Researcher: The target is a TlpA disulfide reductase family protein from Geminicoccus, possibly a single domain of it. The site is a patch of loops and neighbouring helices, and the starting binder is a 64-residue miniprotein with three helices.

Target sequence: MKNLDRRRLLSLLALVALPGPAFAAEGFDFKRSDERTAVPEIKYLDQGGNETDLAALKGRVVVLNLWATWCAPCREEMPSLDRLQAMYPKDDVTVLALSVDKAPPERVQQFLDDVGVAHLEIGRDPTVKAARLLNAPGLPATLVIDRQGQEVGRLLGIAAWDGPEALELIDELRAE

Starting binder: DDDDEDSEAERRYLRLMFRLMGNDDEEDFEAFRENVMGDDDDEEAREYYRQMGRNYYRRYLLAQ

Folding the sequences together gives this model.
Amino acid sequence: MKNLDRRRLLSLLALVALPGPAFAAEGFDFKRSDERTAVPEIKYLDQGGNETDLAALKGRVVVLNLWATWCAPCREEMPSLDRLQAMYPKDDVTVLALSVDKAPPERVQQFLDDVGVAHLEIGRDPTVKAARLLNAPGLPATLVIDRQGQEVGRLLGIAAWDGPEALELIDELRAE
Amino acid sequence: DDDDEDSEAERRYLRLMFRLMGNDDEEDFEAFRENVMGDDDDEEAREYYRQMGRNYYRRYLLAQ
């Protein structure tokens, strides 16, 4: 009886532990800052077209994704960011996808519709100042910001934002 | 020579940068060019995109 139970458990563990390296996020190359620093003043347009500031999100853990409508790799990763947002109340964790191009709102909306975005917080910065002020050397770029508005670190390029490394990072910051 | 040669070289460089970003769609490239080099005279945005192109091209060379 115990041997049969161990074989069933090992079979279940083997099925669960099949090298779901698709789940291991081996490319989650998040670079933590040596010291947390306050993000600069970042103004952007919300979905209603109203000007707001990143500082209004203080109190929440913020995942700030910089993207553009012409950025094909941005399109590839955005579903994982949308799924990340779906796992948390927005007033606790906000995943903000901030476009940094001069595209009109209709083109931005078409991009989001094509991806199937359902949960993300959406912003636009047609001045591109946010990308310059944050020193983003390329797109996509994703910053993780603590409840006090301090940058914890950033990831340049594509990542699986609904994977275990991302969730562990977010949950760590939620507990602070 | 004149600024036309520099402008042509810049256009070729922007197209290379755009392809290195993983996009070869011509309509998207024209939209990108209009946002960077349009009549908006936004020198800071143009310089940001030029620096981004230099970053992508350097990464491409290191990956060869």

How do they meet?

Modeller: The structures and the outcomes are all computed predictions, with nothing measured. Binder Phe18, Met21, Phe32 and Tyr49 gather around target Trp70. An acidic binder loop pairs with target Lys102, and the binder's third helix follows the target loop from Ala136 to Leu139.

Researcher: What do the binder substitutions N23Q and M52Y do together?

Modeller: They are expected to hurt, so the starting design stays. Binder Asn23, in a loop, hydrogen-bonds to the backbone of target Trp70, and Met52, in the third helix, rests on target Gly138. The variant cannot be placed reliably on the target, so its contacts offer no explanation.

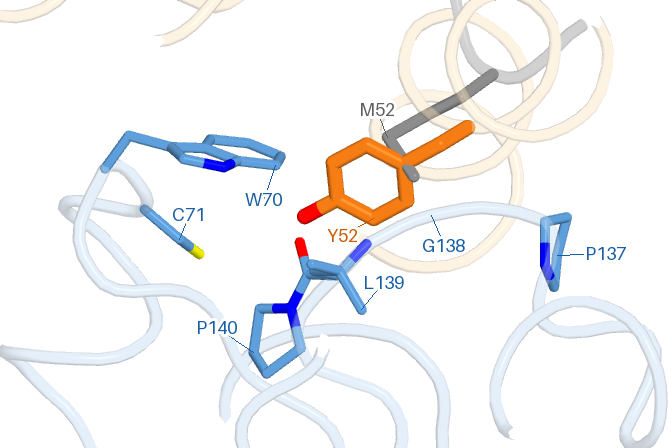
M52Y overlaid on the earlier pose near target Trp70 and Gly138, with the old side chain gray, the new one orange and target residues blue. Throughout, dashed lines are the polar contacts of just the one model drawn; the text counts only contacts that most of the models share.

Researcher: What about N23M with Y48W?

Modeller: The predicted effect is positive, making this the best design so far. Binder Met23 trades the backbone hydrogen bond for packing against target Trp70, Cys71 and Pro73. Binder Trp48 keeps the tyrosine's contacts with target Val128, Ala131, Arg132 and Ala136, and also reaches Leu139. The binder shifts and loses some contacts elsewhere. Added nonpolar coverage probably outweighs that, though neither substitution can take the credit alone.

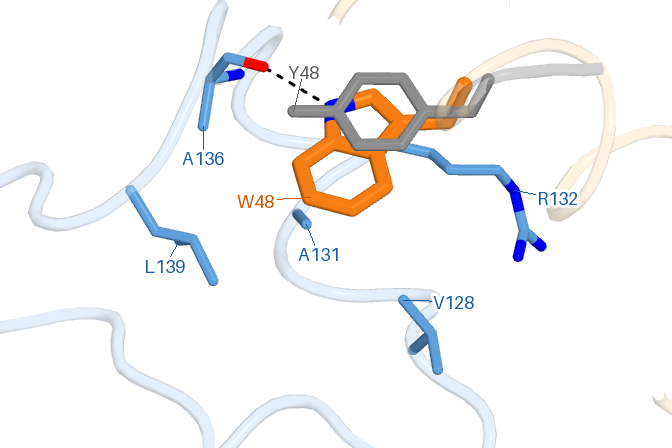
Y48W among target Val128, Ala131, Arg132, Ala136 and Leu139, with the old binder laid onto the new pose.

Researcher: Building on that, how does Y56F fare?

Modeller: It is expected to hurt and is dropped. Binder Tyr56 lies against target Gly138 and hydrogen-bonds to the Leu139 backbone. Phenylalanine holds no lasting contact, and the binder moves, suggesting that the hydroxyl helps seat the ring.

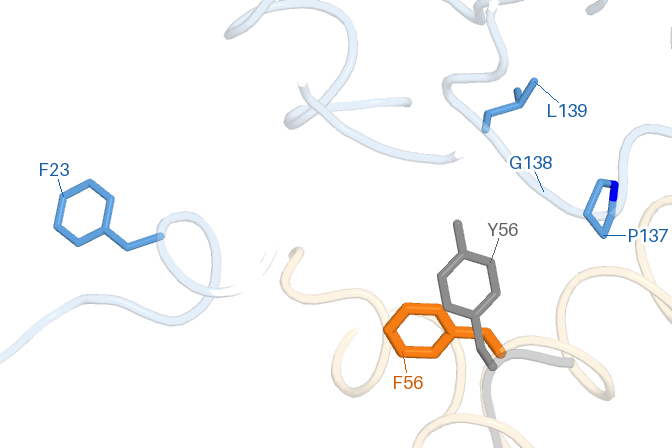
Y56F beside target Phe23, Pro137, Gly138 and Leu139.

Researcher: And G38S, in the binder's acidic loop?

Modeller: This substitution is expected to help and is kept. Glycine only grazes target Lys102, whereas serine settles against it. Binder Glu44 and Glu47 also gain contacts with target Lys129 and Arg132, respectively. These gains may offset the loss of binder Tyr56's hydrogen bond in this model.

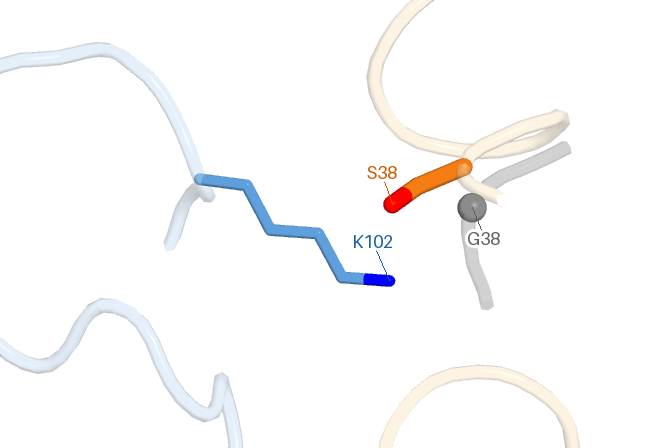
G38S next to target Lys102.

Researcher: What happens with D41T and R50F?

Modeller: Their predicted effect is positive, and both carry forward. Neither old residue has a stable target partner. Now Thr41, in the binder loop, leans on target Lys102, and Phe50, in the third helix, meets target Leu4. The pose changes, bringing binder Tyr13 against target Leu9 and Leu12. The pair may benefit from engaging this hydrophobic stretch near the target's N-terminus.

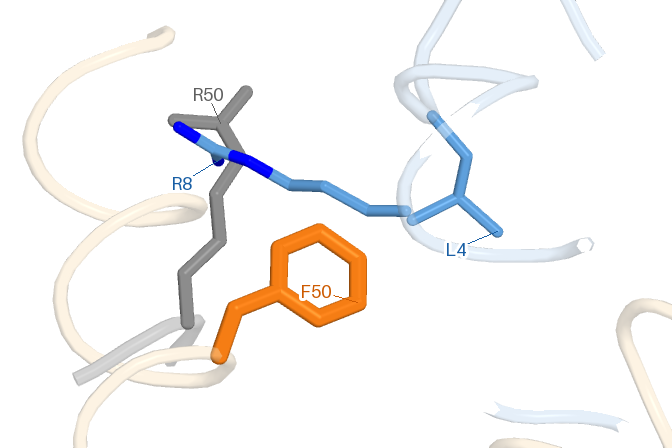
R50F near target Leu4 and Arg8, with the old binder laid onto the new pose.

Researcher: How about E10I, in the first helix?

Modeller: The predicted effect is about neutral, so glutamate stays. Binder position 10 exchanges contact with target Leu4 for contact with Leu9, apparently an even trade.

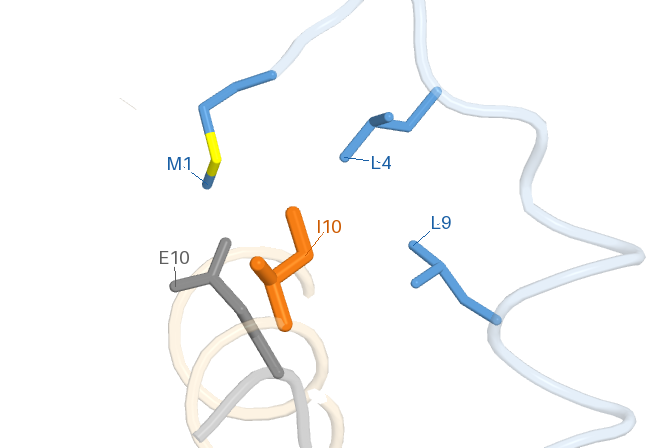
E10I with target Met1, Leu4 and Leu9.

Researcher: What does M23A do?

Modeller: Its predicted effect is negative, and methionine remains. Binder Met23 spans target Trp70, Cys71 and Pro73, while alanine merely brushes Trp70 and Ala72. Binder Met21 and Tyr49 pick up contact with target Trp70, but that seems a poor replacement for a long nonpolar side chain across this loop.

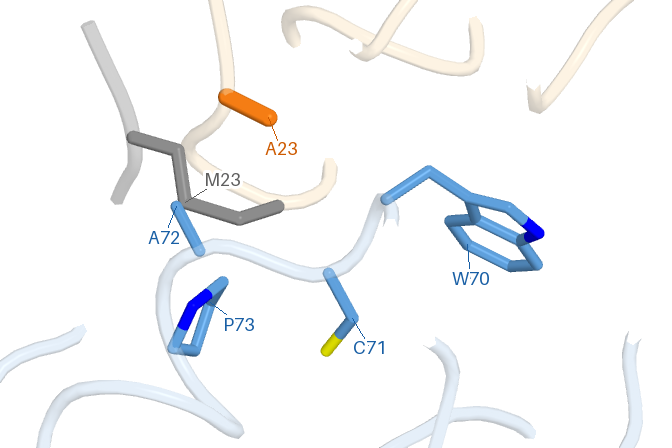
M23A beside target Trp70, Cys71, Ala72 and Pro73.

Researcher: And L16R?

Modeller: It is expected to make little difference and is not adopted. Leu16, in the binder's first helix, only skims target Leu12 and Val16, and arginine finds no consistent partner. The binder shifts and its Tyr13 leaves the target leucines, so the contacts do not fully explain the unchanged outcome.

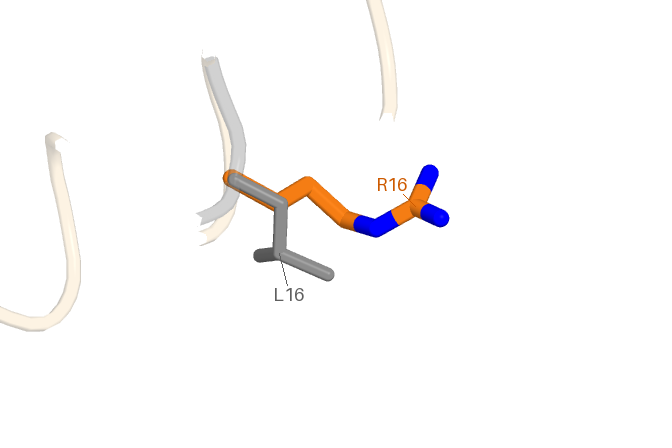
L16R with the old binder laid onto the new pose and no target residue close enough to draw.

Researcher: What comes of E43D?

Modeller: The predicted effect is essentially neutral, and the best design so far stands. Neither acid at this third-helix position engages the target steadily. A salt bridge from binder Glu47 to target Arg8 disappears at no evident cost.

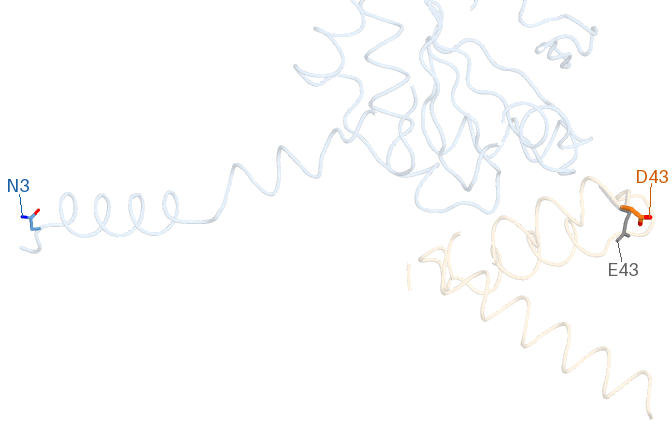
E43D near target Asn3.

Researcher: How do D4E, E10M and N35D fare together?

Modeller: They are expected to help, and all are kept. In the binder's second helix, Asp35 retains asparagine's packing and backbone hydrogen bond with target Lys102 and adds a hydrogen bond to Trp70. A carboxylate suits the indole NH, although it also sits near the like charge of target Asp101. Binder residue 4 stays off the interface, while residue 10 leaves target Leu4 and lightly touches Leu9. Elsewhere, binder Ala31 meets target Trp70 and binder Tyr57 meets target Leu12, but binder Asp40 loses its salt bridge. Asp35 is a plausible contributor, though no design isolates it.

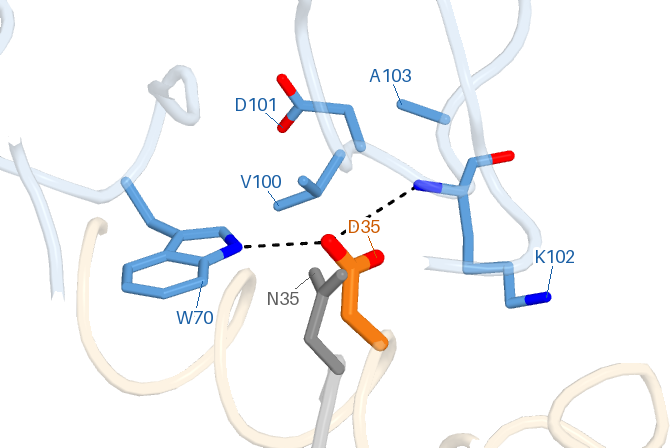
N35D among target Trp70, Asp101 and Lys102.

Researcher: What about D35M with Y56F?

Modeller: The predicted effect is strongly negative, so neither is kept. Binder Met35 lies against target Asp101 and Lys102 without aspartate's hydrogen bonds. In the best design so far, binder Tyr56 again bonds to the target Leu139 backbone, and Phe56 abandons that loop for target Phe23. Losing polar anchors in separate places may explain the size of the setback.

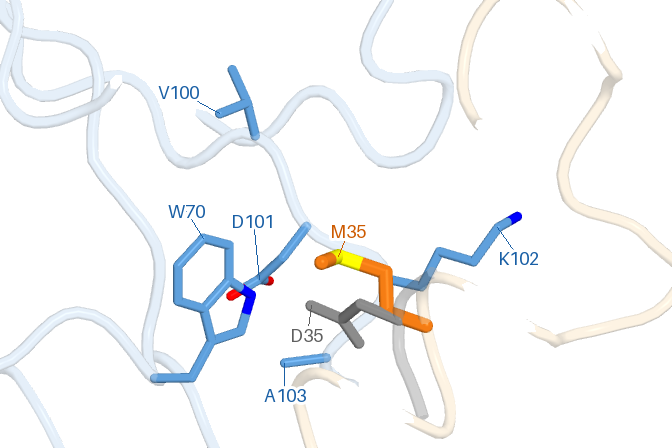
D35M beside target Trp70, Asp101 and Lys102.

Researcher: And M52F with Y56N?

Modeller: This pair is expected to hurt and is set aside. Binder Phe52 covers target Pro137 as well as Gly138, but Asn56 loses tyrosine's hold on target Gly138 and Leu139. The pose shifts, and binder Tyr57 leaves target Leu12. Asparagine may be too short here, though the two effects cannot be separated.

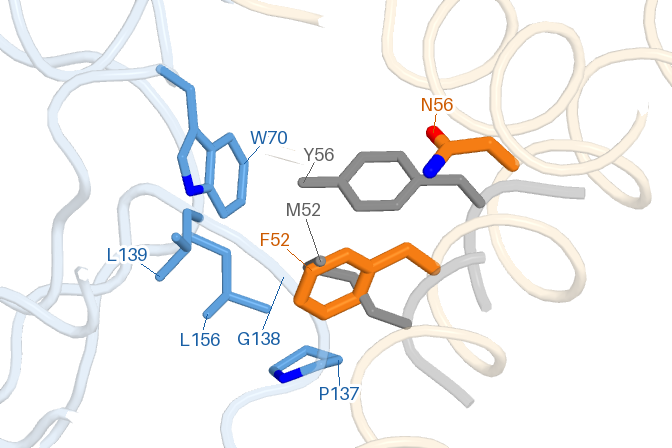
M52F and Y56N along target Pro137, Gly138 and Leu139.

Researcher: What do E5D and F32G do?

Modeller: They are expected to hurt badly and are discarded. Binder residue 5 loses only a faint contact with target Arg6. Binder Phe32 presses against target Trp70, which glycine hardly reaches, and binder Met23 comes away from target Cys71 and Pro73. Removing the ring probably leaves a gap, and glycine may also loosen the second helix.

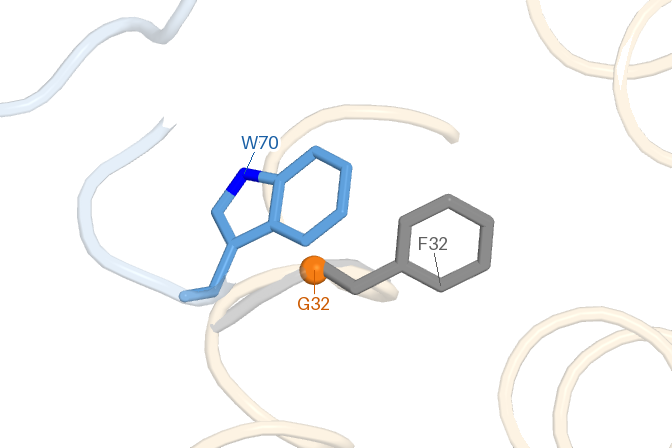
F32G next to target Trp70.

Researcher: How does the design with D40Y, E47D and Y60W do?

Modeller: Its predicted effect is negative, so nothing carries forward. Binder Asp40 has a backbone hydrogen bond with target Lys102 that Tyr40 lacks. Binder residue 47 has no firm contact either way, and Trp60 rests on target Pro19, which tyrosine only grazes. That peripheral gain may not repay the loss in the loop.

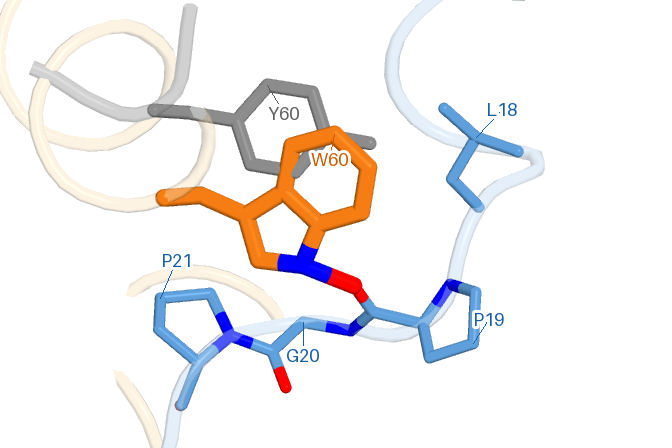
Y60W near target Leu18, Pro19, Gly20 and Pro21.

Researcher: What about E34Y, D35Q and F50I?

Modeller: The predicted effect is large and negative, leaving the best design so far in place. Binder positions 34 and 50 have no persistent contact before or after, since Phe50 has by now lost target Leu4. Binder Gln35 hydrogen-bonds to the backbones of target Val100 and Lys102 but lacks aspartate's bond to Trp70. That loss may matter, as may effects of the other substitutions within the binder.

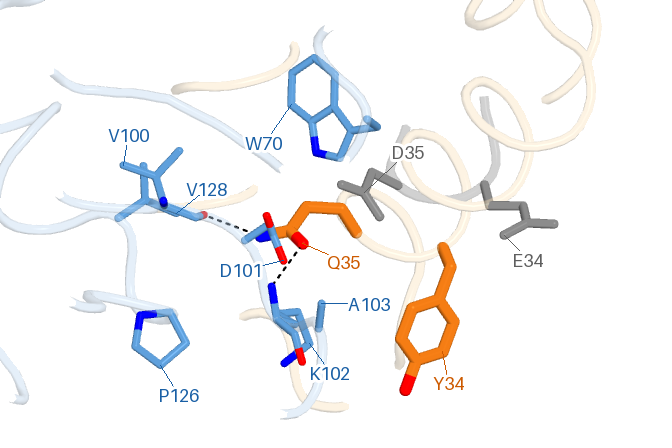
D35Q and E34Y near target Trp70, Val100, Asp101 and Lys102.

Researcher: And D6K with Y56Q?

Modeller: They are expected to hurt and are not retained. Binder Asp6 forms a salt bridge with target Arg6, which a positively charged lysine cannot make. Binder Gln56 loses tyrosine's contacts with target Gly138 and Leu139, and the binder shifts. Either loss could account for the result.

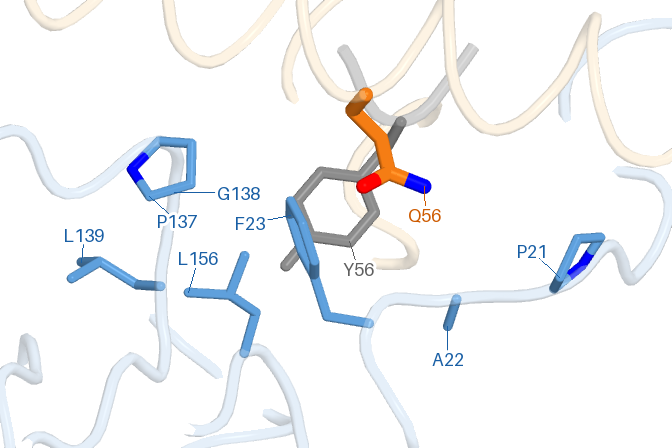
Y56Q beside target Phe23, Pro137, Gly138 and Leu139.

Researcher: Which design is best overall?

Modeller: The one carrying D4E, E10M, N23M, N35D, G38S, D41T, Y48W and R50F. Their combined predicted effect is strongly positive relative to the start, and the interface is modelled with confidence.

Final binder: DDDEEDSEAMRRYLRLMFRLMGMDDEEDFEAFREDVMSDDTDEEAREWYFQMGRNYYRRYLLAQ

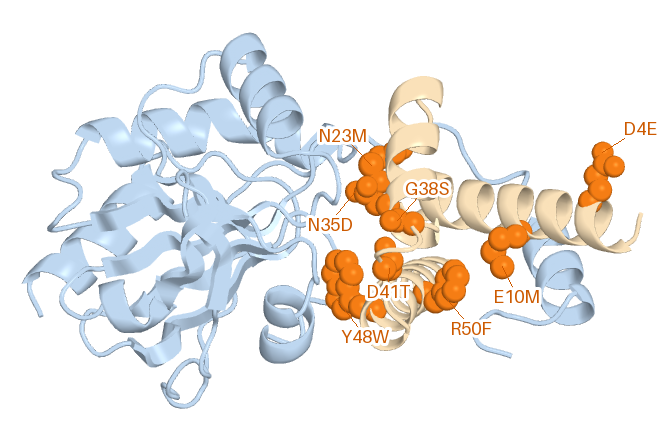
The whole final complex, with the target pale blue, the binder pale orange and side chains that differ from the start as orange spheres.

Researcher: What does this target want from a binder?

Modeller: The predictions favor nonpolar cover around target Trp70, with an aromatic ring at binder position 32 and a long side chain such as methionine at 23, reaching target Cys71 and Pro73. They favor a short hydrogen-bond acceptor, aspartate, at binder position 35, linking target Trp70 to the Lys102 backbone, with small polar residues in the adjoining binder loop.

Along the target loop from Ala136 to Leu139, the favored design has tryptophan at binder position 48, methionine at 52 and tyrosine at 56, combining packing with hydrogen bonds to the target backbone. Binder Tyr13 and Tyr57 cover leucines in the target's N-terminal helix, and binder Asp6 pairs with target Arg6.

The predictions argue most directly against shrinking binder Met23 or removing the hydroxyl of Tyr56, since each is tested alone. With less certainty, because other substitutions accompany them, they also disfavor glycine at binder position 32, methionine or glutamine at 35, tyrosine at 40, aromatics at 52, amides at 56 and a positive charge at 6.